# Fitting a nanobody to the flat face of a DUF3060 protein

A surface built largely from serine, threonine, asparagine and glycine offers a binder little to grip. Its polar groups are already content in water, and nonpolar side chains are scattered among them. That is the problem posed by these strands and loops of a DUF3060 domain-containing protein from Mycobacteriaceae. All structures and binding effects described here are computed, not measured.

Target sequence: MAGCGQHNNGTVPSSGTSSPTPSTSSTGAQFDIGNTINYVSTGTTTTLDCGDGKSLNVGGFNNTLTVRGTCGTVSIGGGDNKITVDKIDTNINVVGSHNAITYKDGEPKVENLGTGNTINKAG

Starting nanobody: QLQLVESGGGLVQAGGSLRLSCTASGSTILLGWFRQGPGKEREFVAVIIVSDGTTYYVDSVKGRFTISRDNAKNTLYLQMNSLKSEDTAVYYCAAERFTGQGAVYYWGKGTRVTVSS

Computed backbone of the complex, before any changes:
Amino acid sequence: MAGCGQHNNGTVPSSGTSSPTPSTSSTGAQFDIGNTINYVSTGTTTTLDCGDGKSLNVGGFNNTLTVRGTCGTVSIGGGDNKITVDKIDTNINVVGSHNAITYKDGEPKVENLGTGNTINKAG
Amino acid sequence: QLQLVESGGGLVQAGGSLRLSCTASGSTILLGWFRQGPGKEREFVAVIIVSDGTTYYVDSVKGRFTISRDNAKNTLYLQMNSLKSEDTAVYYCAAERFTGQGAVYYWGKGTRVTVSS
């Protein structure tokens, strides 16, 4: 019965093998590394697009972000950010303070590790 | 390993000034100051974005506090003028980095500022 290539012997390497890619693209407050969008600014209002599964890291303060597409993992630092995301597939973790996050779709794992943050599914 | 070391705290009369310093080596995306007053949650005070130097302040300190950075010395400063009793707190230097696990904050040990009348 062939059904399972899951047989043993290092099937899953424990962490530490995720090689970062060396290529980087940067446009002002946004810079992408591999399949991850990094956005760092203060006091901005803008739209980001995760496309089909990119991860998103947000840093900085007092940004209002509209995020289109489907994000895999979303990580929010900084503070006083107001973020609306179309869909989060895998995980959202919030380590900053007083951030307000709303996502419209998805059943991500939610980790609220900061203070005063609100994370809600809309609709 | 990122290490953050604050200095410059102390006792000062209302209306006075203090300058806090924080040495921070290593690559970060944001450096800033937070504070925790008696019986309160730690709150944001001021930040500077490393890549472009833009700054952001909590409203209660605008016009009185100035954050700045000496890139050559990897030193972050907070100039605090016109101090009020409500500024009494432990002040923490903070740094934000992005890692494979997302955004992560690093904290100094804190320096105490006491503003007396």
């Amino acid at each position: 019965m062939a059904g399972c290539g899951q047989h043993n012997n290092g099937t899953v390497p424990s962490s530490g093998t995720s090689s970062p890619t060396p290529s980087t693209s940067s446009t002002g407050a946004q810079f992408d590394i591999g399949n991850t969008i990094n956005y760092v600014s203060t006091g901005t209002t803008t739209t980001l697009d995760c496309g089909d599964g990119k991860s998103l890291n947000v840093g900085g303060f007092n940004n209002t972000l509209t995020v289109r597409g489907t994000c895999g993992t979303v990580s929010i630092g900084g503070g006083d950010n107001k973020i609306t995301v179309d869909k989060i597939d895998t995980n959202i973790n919030v380590v900053g303070s007083h951030n307000a996050i709303t996502y419209k779709d998805g059943e991500p794992k939610v980790e609220n590790l900061g203070t005063g943050n609100t994370i809600n599914k809309a609709g | 390993q990122l290490q953050l070391v604050e200095s410059g705290g102390g006792l000062v009369q209302a209306g006075g000034s203090l300058r806090l310093s924080c040495t921070a080596s290593g690559s970060t995306i944001l450096l800033g100051w937070f504070r925790q007053g008696p019986g309160k949650e730690r709150e944001f005070v001021a930040v500077i974005i490393v890549s472009d130097g833009t700054t952001y302040y909590v409203d209660s300190v605008k016009g009185r506090f100035t954050i700045s950075r000496d890139n050559a010395k990897n030193t972050l400063y907070l100039q605090m003028n016109s101090l009020k009793s409500e500024d009494t707190a432990v002040y923490y230097c903070a740094a934000e980095r992005f890692t494979g696990q997302g955004a992560v904050y690093y904290w100094g040990k804190g320096t105490r500022v006491t503003v007396s009348s």

Numbering runs sequentially along each chain, without an antibody scheme. At the start, binder L30, F34, F44, V47 and Y56 gather around target F61, while binder F98 lies across the strands. Each variant in this ranked series is compared with the parent, the best design so far.

## 1. A103V

Q: What does A103V do?

A: Predicted binding is improved. Alanine offers only a backbone hydrogen bond to target S75. Valine keeps it and rests against target N57, S75, I76, G77 and V95, apparently filling space that a methyl group cannot. This variant becomes the parent.

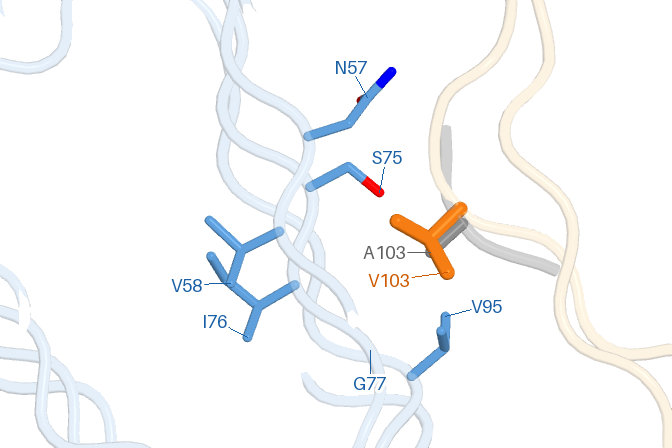
A103V, with the old side chain gray, the new one orange and target residues, including S75 and V95, blue. Here and below, any dashes link polar atoms that lie close in one sampled model; some don't hold up in repeat predictions, and the text doesn't count them.

## 2. G102R

Q: How does G102R fare?

A: It is predicted to strengthen binding. Glycine only grazes target N57 and S75. Arginine forms a salt bridge with target E111, packs against and hydrogen-bonds to target N93, and bonds through its backbone to N57. Binder G100 and Q101 also gain hydrogen bonds, to target N57 and S55 respectively, suggesting that the whole loop settles in. The swap is kept.

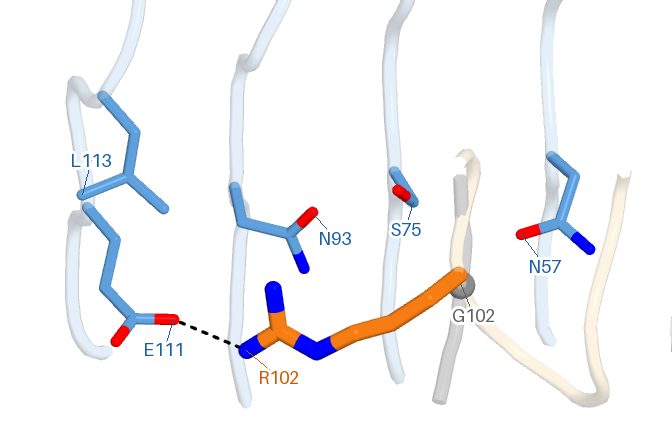
G102R beside target N57, N93 and E111.

## 3. D52G

Q: What follows from D52G?

A: Predicted binding is greatly reduced. Aspartate merely brushes target T27, and glycine makes no lasting contact. Binder Y105 gains target V95, but binder I49 loses target S41, and binder Y56 loses target T42 and N62. Glycine may loosen the loop that positions I49 and Y56.

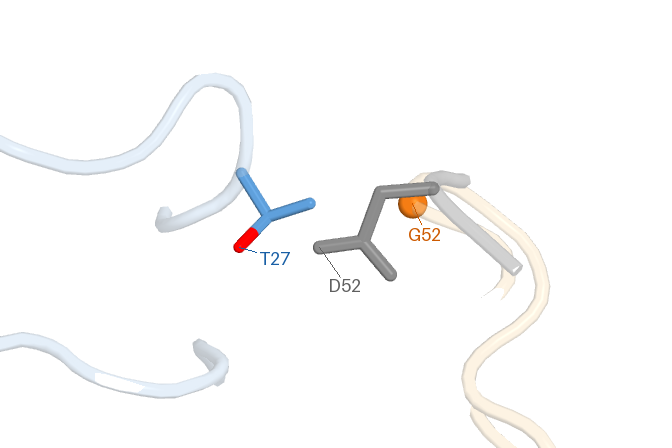
D52G near target T27, with the old binder laid onto the new pose.

## 4. L30Y

Q: What happens with L30Y?

A: The modelled interface deteriorates sharply. In the parent, leucine just reaches target G60; with tyrosine, the nanobody cannot be placed reliably. The contacts do not reveal why.

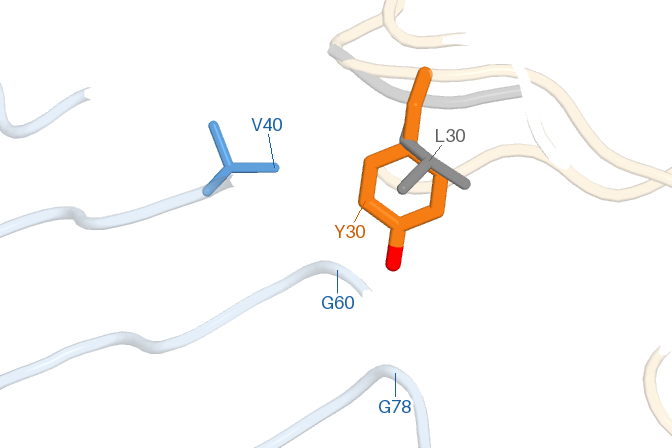
L30Y laid onto the parent's pose, near target V40, G60 and G78.

## 5. E96W

Q: How does E96W affect the complex?

A: It is predicted to destabilize the complex severely. Glutamate lies against target G59 and hydrogen-bonds to the backbone of target G60 and G78. The tryptophan variant has no dependable binding geometry, plausibly because a bulky ring cannot replace a carboxylate that accepts bonds from exposed backbone.

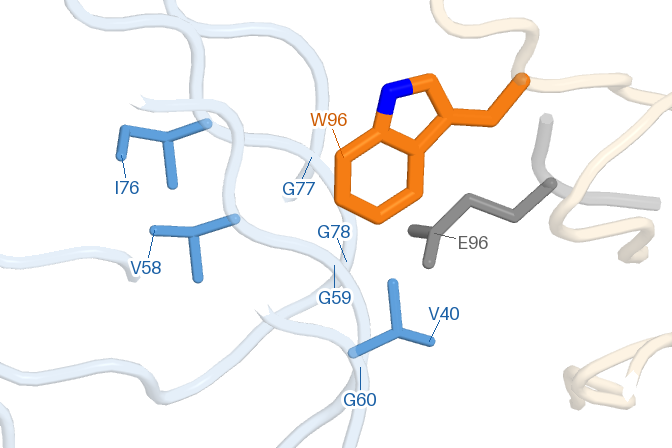
E96W beside target G59, G60 and G78.

## 6. Y56F

Q: What does removing a hydroxyl with Y56F do?

A: It is expected to reduce affinity greatly. Both rings contact target T42, F61 and N62, although binder R102 loses its hydrogen bond to target N93. The hydroxyl seems to matter, but the local contacts do not explain how.

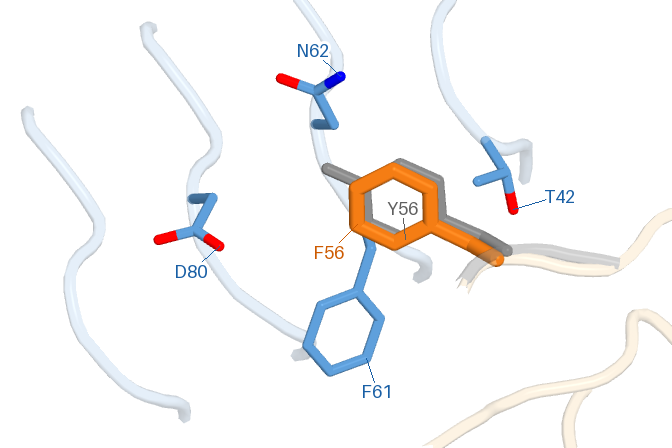
Y56F with target T42, F61, N62 and D80.

## 7. Y105F

Q: And the same chemical change in Y105F?

A: Predicted binding falls steeply. Tyrosine hydrogen-bonds to the backbone of target G78, whereas phenylalanine only skims target F61 and G78. Binder L30 gains packing against target G60 and F61, which apparently cannot repay the lost bond.

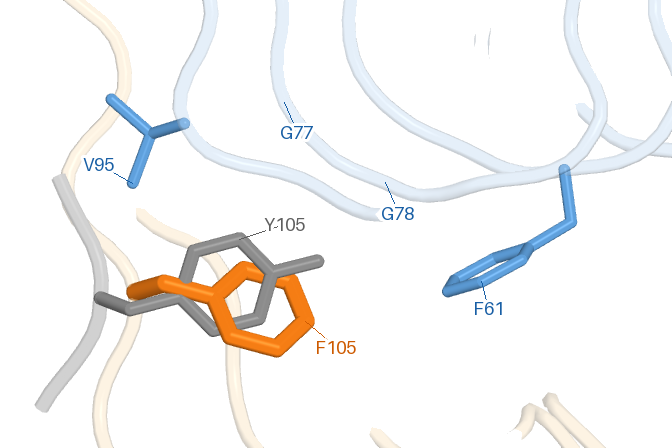
Y105F near target F61, G78 and V95.

## 8. Y56M

Q: How does Y56M compare with the parent?

A: It is predicted to weaken binding. Methionine retains the contacts with target T42, F61 and N62, while the hydrogen bond from binder R102 to target N93 disappears. Touching the same neighbours does not seem enough to replace tyrosine.

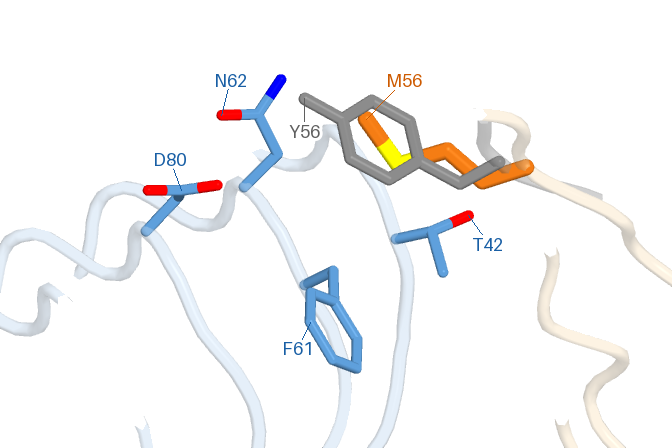
Y56M beside target T42, F61 and N62.

## 9. Y56R

Q: What does a positive charge bring in Y56R?

A: The modelled interface deteriorates badly. Tyrosine's packing against target T42, F61 and N62 gives way to an uncertain placement of the whole binder. A charge may be poorly tolerated beside the nonpolar cluster around F61.

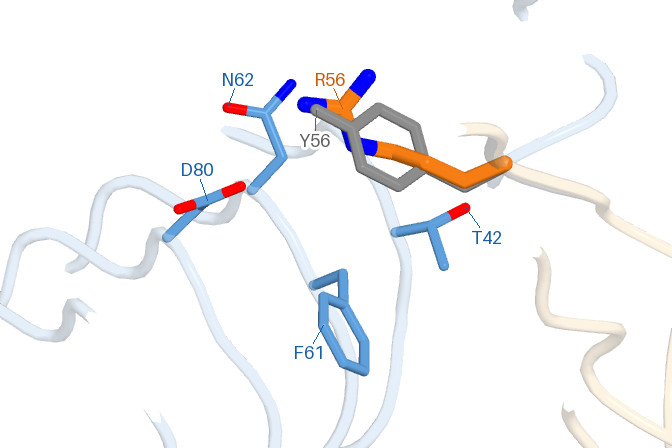
Y56R laid onto the parent's pose, with target T42, F61 and N62.

## 10. D52T

Q: What is the effect of D52T?

A: Predicted binding is reduced, though less than with glycine. Aspartate's faint contact with target T27 goes, and threonine finds no stable partner. With no other contact changing, aspartate's role may lie in shaping the binder's own loop.

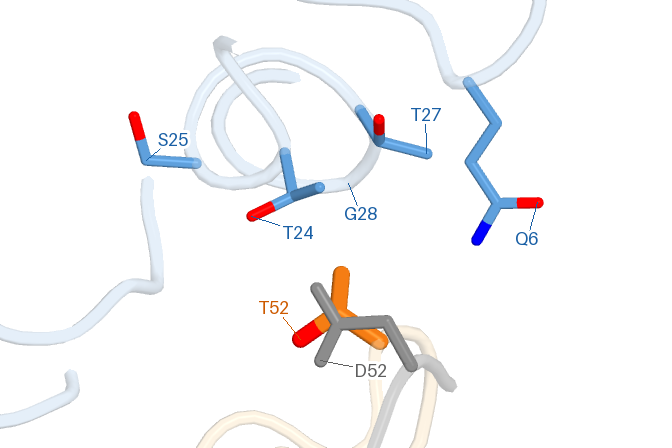
D52T near target T24, S25 and T27.

## 11. R102N

Q: Where does R102N leave the design?

A: It is predicted to destabilize the complex. Asparagine keeps the backbone bond to target N57 but loses target N93 and the E111 salt bridge, as might be expected of a shorter, neutral side chain. The backbone bond to target S75 also passes from binder V103 to Q101.

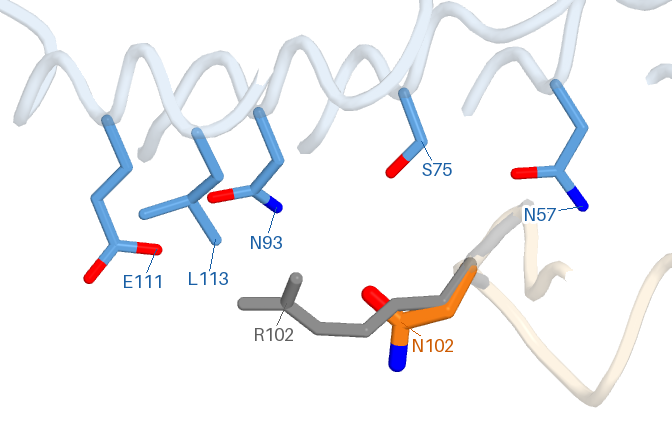
R102N with target N57, S75, N93 and E111.

## 12. R102L

Q: What about a nonpolar side chain, R102L?

A: This swap is expected to reduce affinity. Leucine preserves the backbone bond to target N57 and still leans on target N93, but it can neither hydrogen-bond to N93 nor pair with target E111. Both replacements for arginine lose the salt bridge, which suggests that the charge matters.

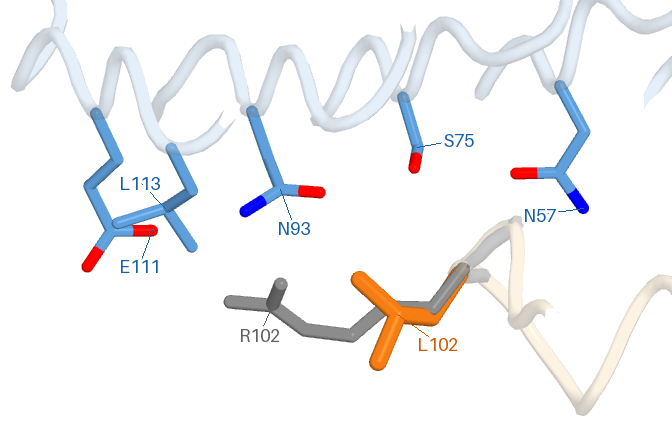
R102L beside target N57, N93 and E111.

## 13. Y56I

Q: How does the branched side chain of Y56I fare?

A: Predicted binding is much reduced. Isoleucine keeps target T42 and F61 but loses N62. Binder I49 also parts from target S41, and binder E96 from target G59 and G60, so the altered shape may disturb the wider fit.

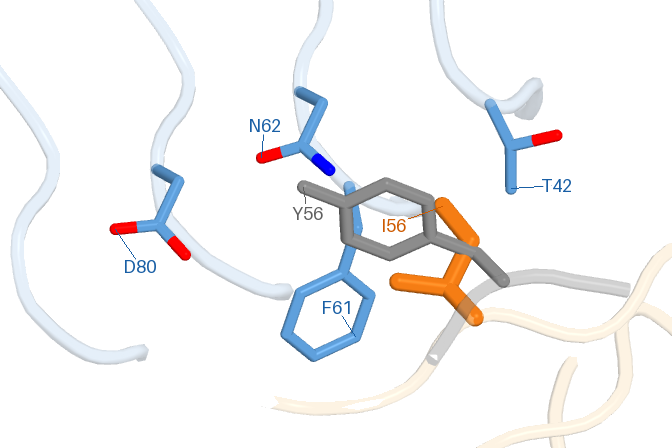
Y56I with target T42, F61 and N62.

## 14. F98L

Q: What comes of F98L?

A: It is predicted to weaken binding greatly. Phenylalanine spans target F31, N38, Y39, V40, N57, V58 and G59, and with leucine no convincing complex emerges. A broad, flat ring probably covers these strands in a way that a smaller, branched group cannot.

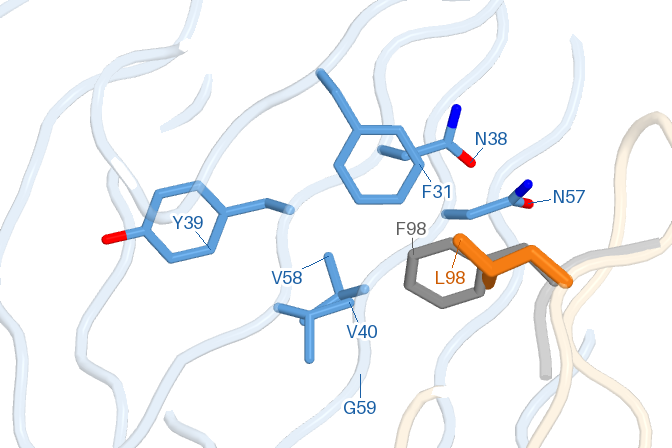
F98L among target F31, N38, V40 and N57.

## 15. G100T

Q: What does adding a side chain with G100T do?

A: Predicted binding is essentially unchanged. This position's backbone hydrogen bond moves from target N57 to T36, while binder T99 takes over the bond to N57 and binder L30 gains target F61. The loop seems to trade comparable contacts. The parent keeps its glycine.

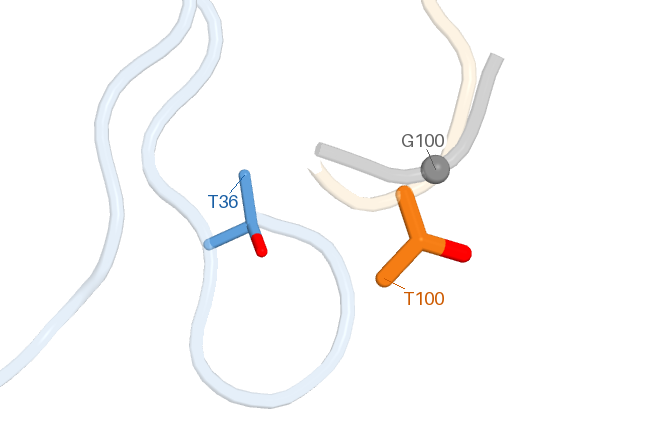
G100T beside target T36.

## 16. V103T

Q: How does the complex respond to V103T?

A: The modelled interface deteriorates sharply. Valine nestles among target N57, S75, I76, G77 and V95, but the threonine variant cannot be positioned with confidence. The two are similar in size, so the likely cost is burying a hydroxyl where a methyl group sat.

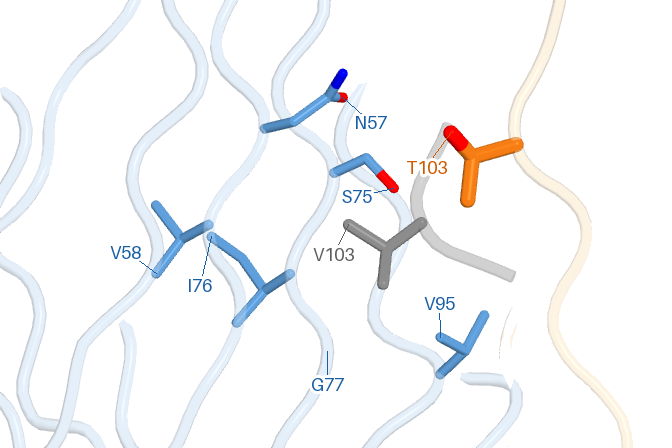
V103T laid onto the parent's pose, with target S75, I76 and V95.

## 17. L30F+Q101S

Q: What does the pair L30F+Q101S do?

A: It is expected to reduce affinity greatly. In the parent, binder L30 grazes target G60, and binder Q101 packs against and hydrogen-bonds to target S55. The variant yields no trustworthy arrangement. A ring at position 30 recalls L30Y, but serine may also fall short of S55, and neither swap can be blamed alone.

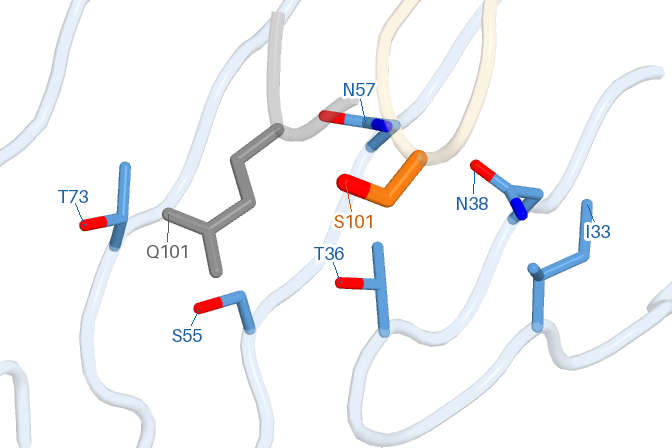
Q101S in the variant laid onto the parent's pose, near target S55, N57 and T73.

## 18. I29V+T54S

Q: What does the pair I29V+T54S do?

A: It is predicted to stabilize the complex. Valine meets target V40 as isoleucine did, and serine, like threonine, hardly reaches target T42. Binder L30 gains packing against target F61, while binder R102 loses its hydrogen bond to target N93. These shifts do not clearly explain the gain, and neither swap is tested alone. Both are carried forward.

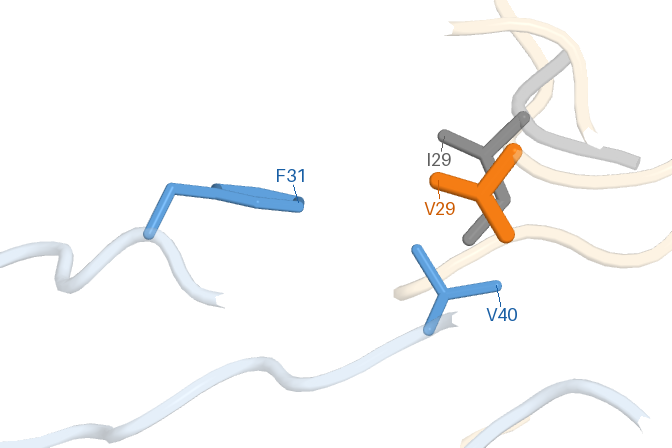
I29V beside target F31 and V40.

## 19. Y105S

Q: What is the result of Y105S?

A: Predicted binding is reduced. Serine loses tyrosine's hydrogen bond to the target G78 backbone and only brushes target V95, while binder E96 shifts its packing from target G59 to G77. Serine's hydroxyl probably sits on too short a side chain to reach.

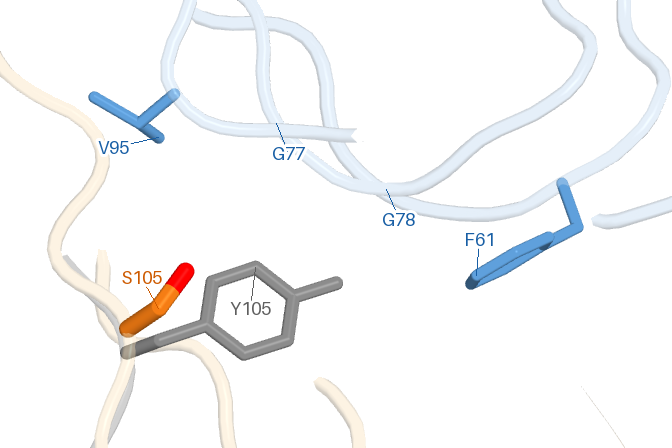
Y105S near target G77, G78 and V95.

## What this target wants from a binder

The best design carries A103V+G102R+I29V+T54S. Its predicted binding is greatly improved over the start, and its interface is modelled with confidence.

Final sequence: QLQLVESGGGLVQAGGSLRLSCTASGSTVLLGWFRQGPGKEREFVAVIIVSDGSTYYVDSVKGRFTISRDNAKNTLYLQMNSLKSEDTAVYYCAAERFTGQRVVYYWGKGTRVTVSS

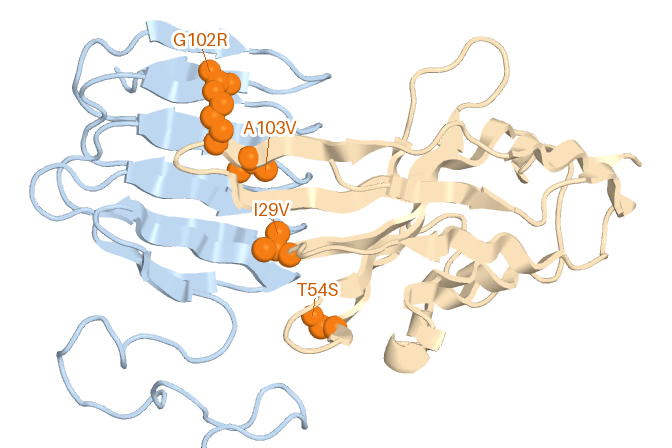
The final complex, with the target pale blue, the binder pale orange and side chains that differ from the start as orange spheres.

The predictions favor close nonpolar cover. Binder F98 supplies a flat ring across the strands, and V103 a compact hydrophobic group beside target V95. Binder L30, F34, F44, V47 and Y56 surround target F61, while binder V29 and I49 cover target V40. Tyrosine outperforms every alternative tried at 56, and valine at 29 is favored in combination with serine at 54.

They also favor polar side chains long enough to reach specific partners: glutamate at 96 and tyrosine at 105 for the backbone of the target's glycine-rich loops, and arginine at 102 for target E111. Aspartate is preferred at binder position 52 despite scant contact, whereas position 100 accepts glycine or threonine.

The predictions argue against aromatic rings at 30 and 96, a polar group at 103, and giving up the ring at 98 or the charge at 102. Even conservative swaps deserve caution here, since adding or removing a single hydroxyl can sharply reduce predicted binding.